Substitutions in a minibinder against ISCU

The target was the mitochondrial iron-sulfur cluster assembly enzyme ISCU.

Target sequence: MKLQIQVDEDGKIVDARFKTFGCGSAIASSSLATEWVKGKTVEEALTIKNTDIAKELCLPPVKLHCSMLAEDAIKAALADYKLKQEGKGETEEK

Starting binder: SPKYTYIFVLAIDIRGISEDFIDRIIDKFLNRFPGASVYRGKDNLILIYLLVDDDENIEIDDYISDDFLIELGLDKIDNDVMVFMFRIQN

All structures and outcomes here were computed, and none was measured in an experiment.

The first design carried the binder substitutions D13E and F84Q, which, according to the structural model, left binding about the same. F84 had rested against target F18, S30, T34 and A70, whereas glutamine only grazed that area. Position 13 went from a faint contact to none that held. Losing the ring cost surprisingly little, and the starting binder remained the best design so far.

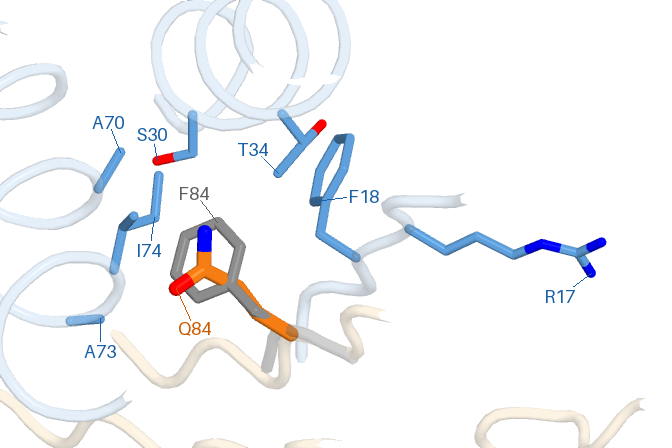
F84Q near target F18, S30, T34 and A70, with the old side chain gray, the new one orange and target residues blue. Here and below, any dashes link polar atoms that lie close in one sampled model; only those that persist from model to model count as bonds in the text.

With T5V, D66E and L74V, the complex was predicted to form less readily. The model could not place this binder reliably, so there were no new contacts to read. T5 had touched target Y81, D66 had formed a salt bridge with target K19, and L74 had leaned on target F21. Any of the three changes could have been responsible.

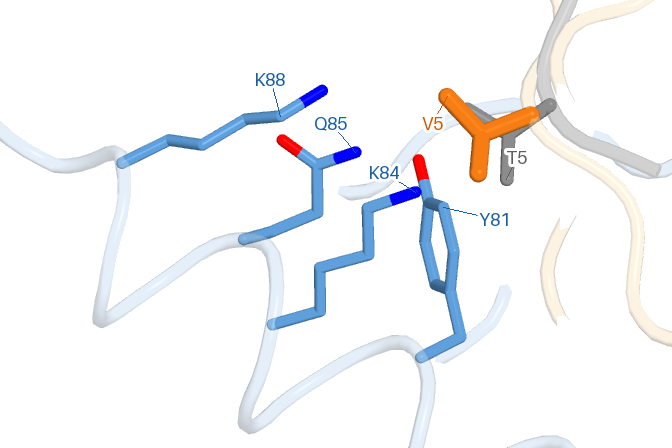
T5V overlaid on the earlier design's pose, near target Y81, K84, Q85 and K88.

It seemed that L69V, L74A and M82Y lowered the predicted affinity, and the pose was again uncertain. Both leucines had covered target F21, while M82 lay against target A26 and L69. Shorter side chains may have exposed the phenylalanine, or the rigid tyrosine may have fitted poorly where methionine could bend.

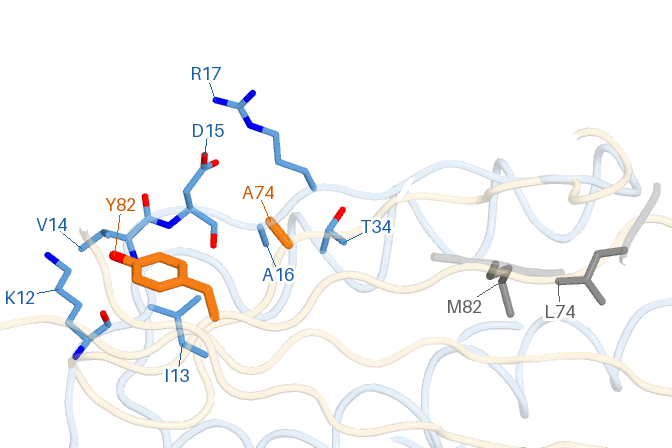
M82Y and L74A overlaid on the earlier design's pose, with target K12 through R17 and T34.

In the calculations, I7M, Y49R and M85Y appeared roughly neutral. Position 7 extended its reach from target Y81 to A77 and L78. R49 gained a salt bridge to target D80 but sat near the like charge of target K84. Y85 kept the backbone pairing with target R17 and added a hydrogen bond to it, while binder I60 lost contact with target R17 and F18. The gains and losses may have cancelled.

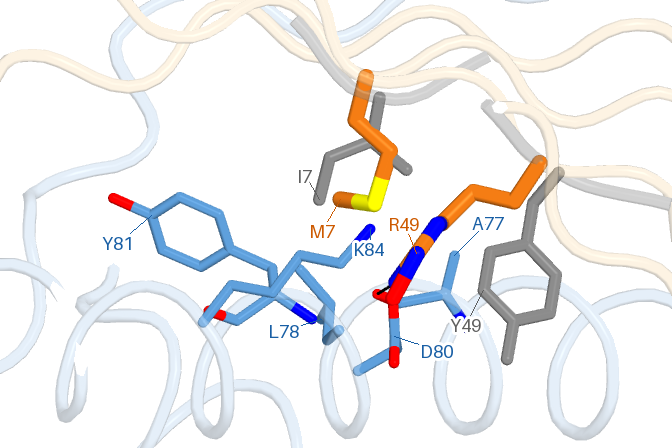
Y49R and I7M beside target A77, L78, D80, Y81 and K84.

Given E59G, N79G and F86Y, the next design was expected to roughly equal the best design so far. Y86 occupied the same hydrophobic patch as phenylalanine, formed by target I13, A16, V37 and I74, so there was apparently room for a hydroxyl. The glycines gave up a salt bridge to target R17 and a faint touch on target F21, and neither looked essential.

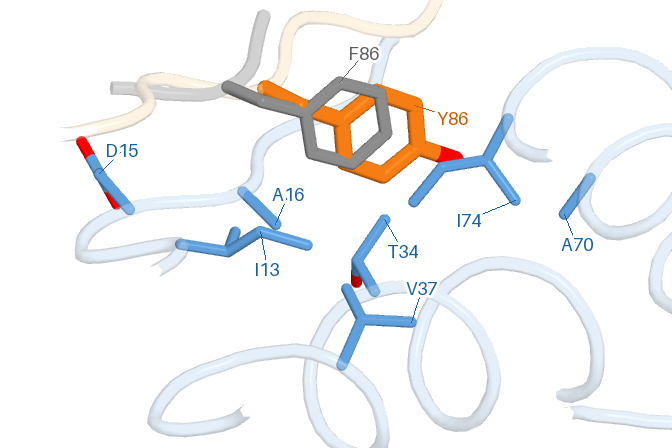
F86Y among target I13, A16, V37 and I74.

K42Y and I88W undermined the modelled interaction, leaving no dependable pose. K42 had made no lasting contact, but I88 had nestled against target G11, V42 and Y81. Tryptophan may simply have been too large for that spot, although it was not tested alone.

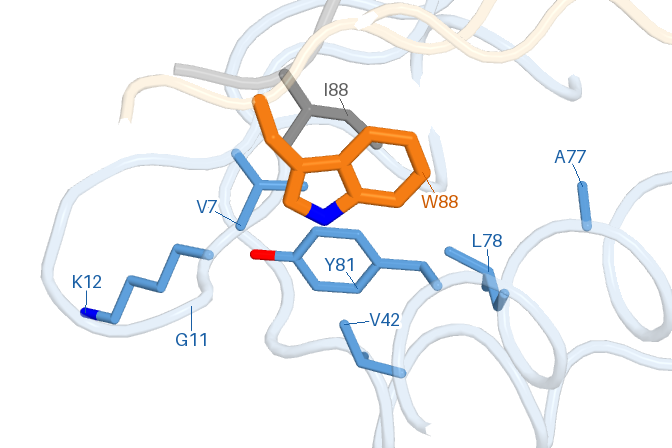
I88W near target G11, V42, L78 and Y81.

According to the model, L47W and Y49K left binding essentially unaffected. Tryptophan spread over target D72, A73 and A76, where leucine had touched only A73, and lysine added a salt bridge to target D80. Contacts with target C23 and V14 disappeared elsewhere. As with arginine earlier, a positive charge at 49 came with no net benefit.

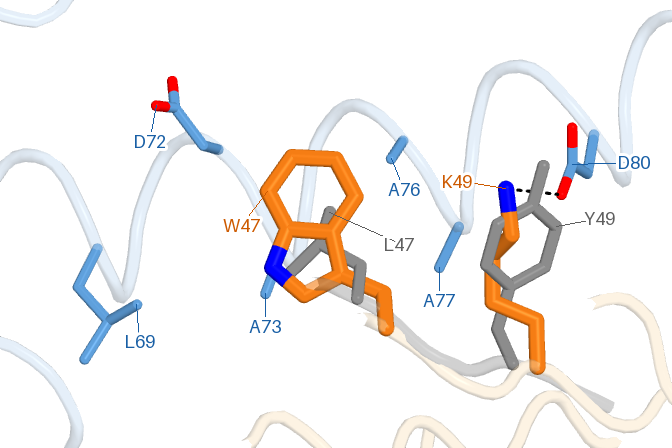
L47W and Y49K beside target D72, A73, A76 and D80.

Upon D66E and F84N, the complex was computed to form less readily, and its geometry was unresolved. Asparagine is short and polar, perhaps a poor match for the surface around target F18 and A70 that F84 had covered. However, glutamine had been tolerated there, and D66E had now appeared in two weaker designs, so a disturbed salt bridge to target K19 was also plausible.

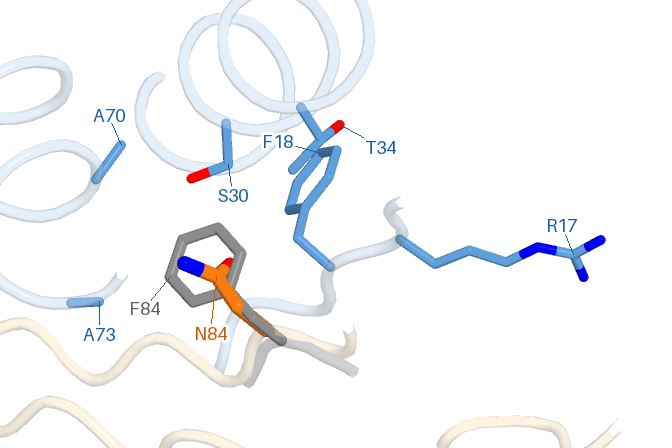
F84N near target F18, S30, T34 and A70.

Y39L, D53E and N90M seemed to leave predicted affinity about where it was. L39 settled against target A76 and D80, an area the tyrosine had hardly reached. E53 lost the salt bridge to target K88, and M90 only brushed the target, as asparagine had. These looked like minor trades at the rim.

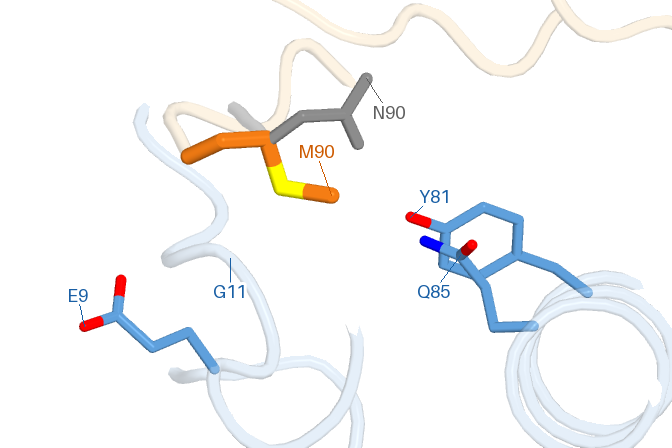
N90M near target E9, G11, Y81 and Q85.

E59L and I88V appeared about neutral in the prediction. Valine kept isoleucine's contacts with target G11, V42 and Y81, suggesting that a compact branched side chain was enough. The salt bridge from position 59 to target R17 again seemed dispensable.

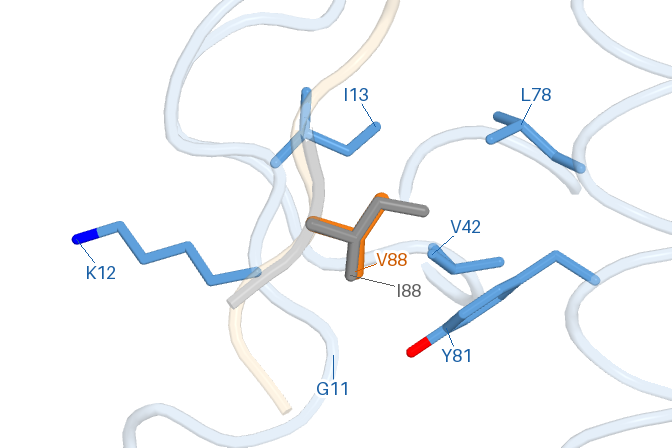
I88V among target G11, V42, L78 and Y81.

Given V9T and I70F, the design was expected to surpass the best design so far by a wide margin, and both substitutions were carried forward. The contacts did not explain the gain. T9 only grazed target A73 and A77, while F70 lost isoleucine's contact with target F21, as did binder L74 and D75. Binder M82 did pick up target T20.

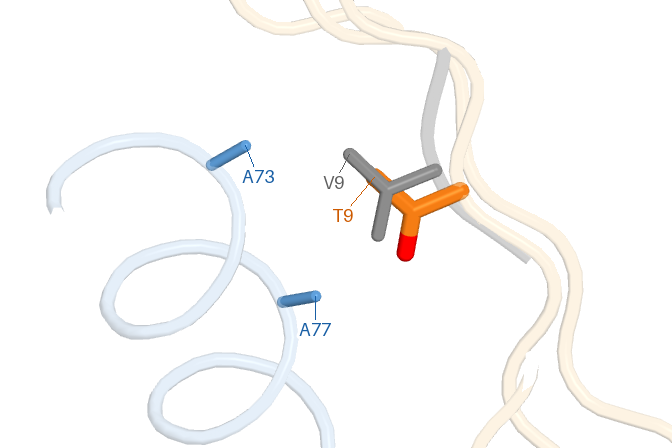
V9T beside target A73 and A77.

With I60L and M82I, the modelled interaction was severely undermined, and the binder had no reliable placement. I60 had lain across target R17, F18 and K19, and M82 had reached target T20, A26, L69 and A70. Both replacements stayed hydrophobic, which pointed to shape. Like tyrosine, the branched isoleucine may have been unable to follow methionine's path.

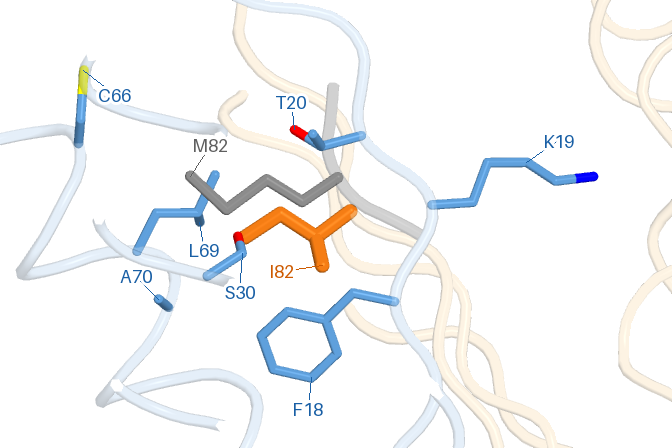
M82I near target T20, S30, L69 and A70.

According to the model, S1G, S37N and K76L decreased binding sharply. Positions 1 and 76 made no lasting target contact before or after. S37 had hydrogen-bonded to target K84, whereas asparagine only skimmed target D80 and K84. That loss may have contributed, but it seemed small for such a drop.

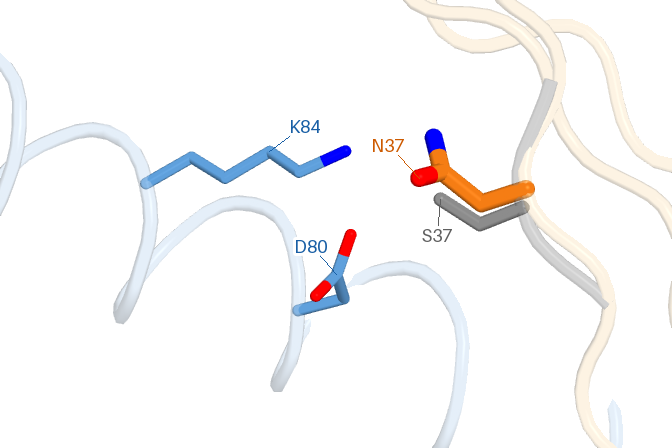
S37N beside target D80 and K84.

With S1M, S37D and S65Y, the complex was predicted to form less readily. D37 made a salt bridge with target K84 but also approached target D80, where repulsion may have offset it. Y65 lay more fully against target K19 than serine had, and M1 stayed clear of the target. Salt bridges to target K88 and R17 were lost elsewhere.

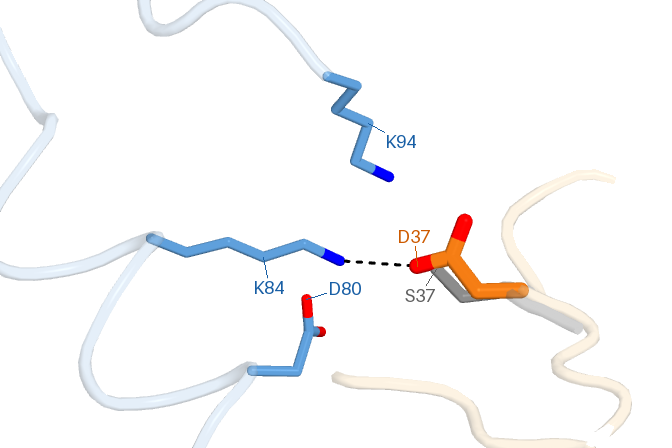
S37D with target D80, K84 and K94.

G41K, L51I and D54S seemed to raise the predicted affinity, and all three were kept in the new best design so far. K41 formed a salt bridge with target D72, which glycine had no side chain to reach. I51 preserved the contact with target Y81, position 54 stayed out of the interface, and binder F70 now met target F21. The new charge pair was a plausible contributor, though it was not isolated.

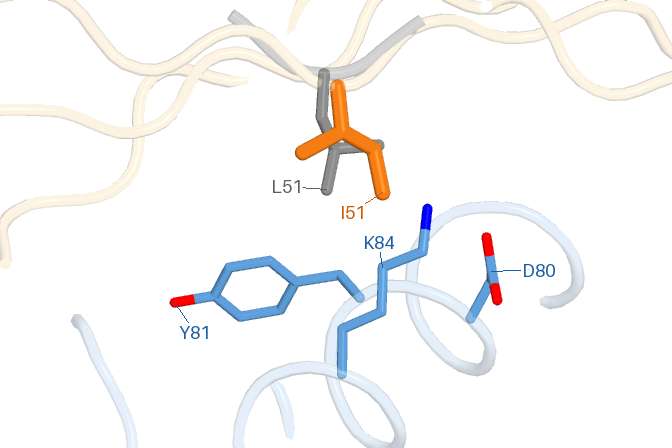
L51I beside target D80, Y81 and K84.

In the calculations, R15E, N31E and K41D appeared to compromise binding badly, and no trustworthy pose emerged. R15 had rested on target H65 and hydrogen-bonded to it, while N31 had no stable contact. Reversing the charge at 41 would have put an acid opposite target D72, probably turning attraction into repulsion.

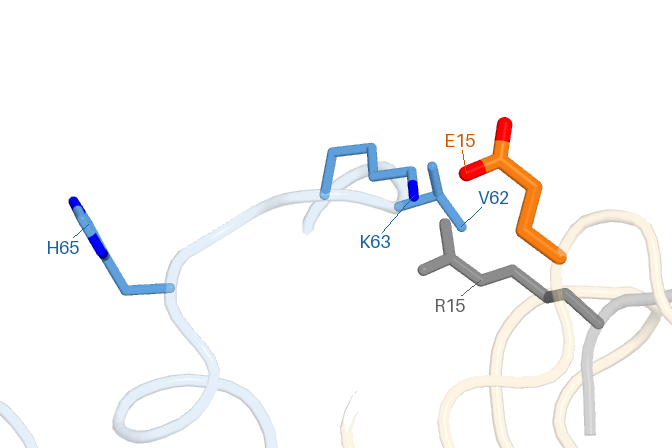
R15E near target V62, K63 and H65.

Given L45S and F84M, the design was expected to outdo the best design so far, and both were carried forward. Methionine gave up target F18 but kept S30, T34, A70, A73 and I74. Serine largely withdrew from target L69 and D72. Meanwhile, binder T9 gained a hydrogen bond to the backbone of target A73, and binder K41 and Y49 added packing. A smaller and a more flexible side chain may together have let the sheet settle against the target helix.

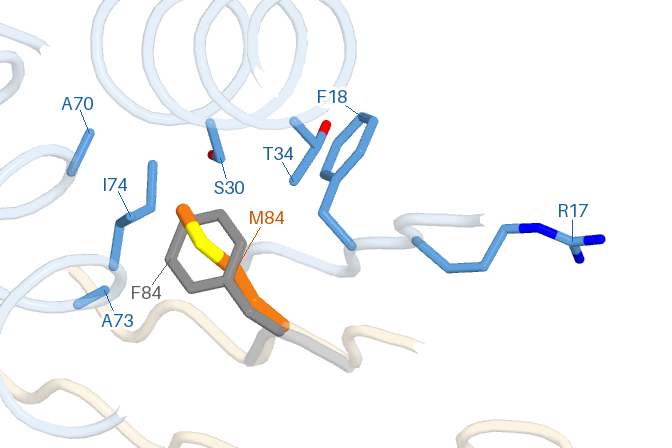
F84M among target F18, S30, T34, A70, A73 and I74.

K41S and I51E left the modelled interaction largely undisturbed. Serine replaced the salt bridge to target D72 with a hydrogen bond, and binder S45 supplied another, so a neutral donor apparently could serve here. E51 traded packing on target Y81 for a salt bridge to target K84, with the like charge of target D80 close by.

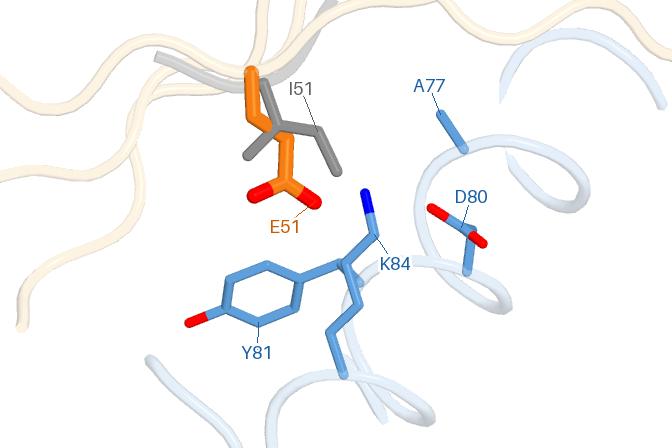
I51E beside target D80, Y81 and K84.

According to the model, I7L, I64M and N90S made little difference to binding. L7 covered the same target A77, L78 and Y81 as isoleucine. Position 64 bonded to target K19 through its backbone, which methionine preserved, and position 90 remained peripheral.

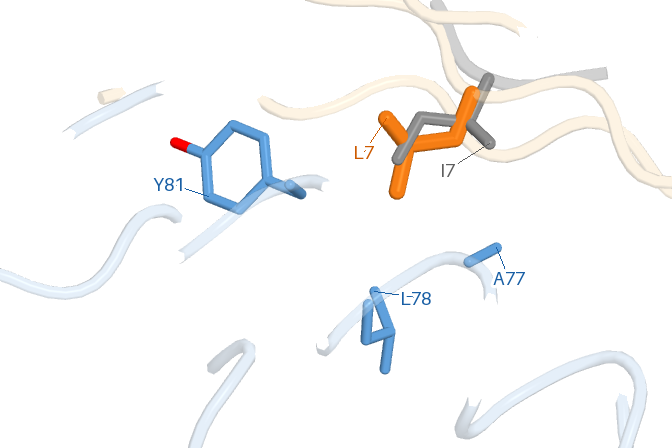
I7L against target A77, L78 and Y81.

The best design overall carried V9T, G41K, L45S, L51I, D54S, I70F and F84M. It was predicted to bind far better than the starting binder, with a confidently modelled interface.

Its sequence: SPKYTYIFTLAIDIRGISEDFIDRIIDKFLNRFPGASVYRKKDNSILIYLIVDSDENIEIDDYISDDFLFELGLDKIDNDVMVMMFRIQN

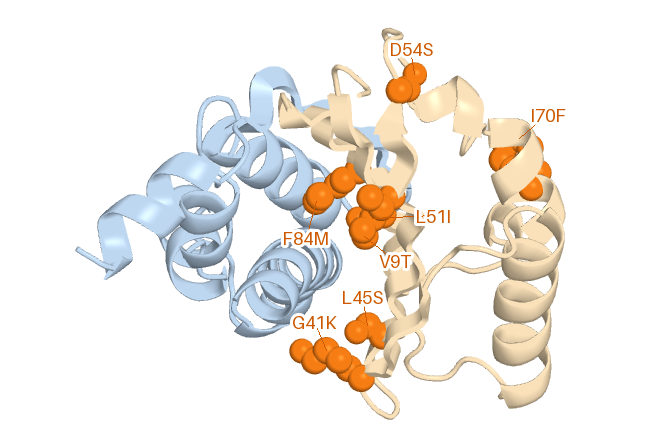
The whole final complex, with the target pale blue, the binder pale orange and side chains that differ from the start as orange spheres.

The predictions favored a binder whose strand from V81 to Q89 paired, backbone to backbone, with the target strand from K12 to F21. Alternating side chains along it carried the hydrophobic interface: methionine at 82, methionine or phenylalanine at 84 (glutamine was tolerated), an aromatic at 86, and isoleucine or valine at 88. Binder L69 and F70 covered target F21, and isoleucine, leucine or methionine at 7 suited target A77, L78 and Y81.

Around that core, the predictions favored threonine at 9 facing target A73, lysine or serine at 41 facing target D72, and keeping R15, S37 and D66 for target H65, K84 and K19. The changes to avoid, all inferred from combined substitutions, were rigid or branched residues at 82, asparagine at 84, tryptophan at 88, shorter side chains at 74, glutamate at 66, replacements for S37 or I60, and acids at 15 or 41. Extra salt bridges near target D80 and K84, where opposite charges sit side by side, brought no predicted gain.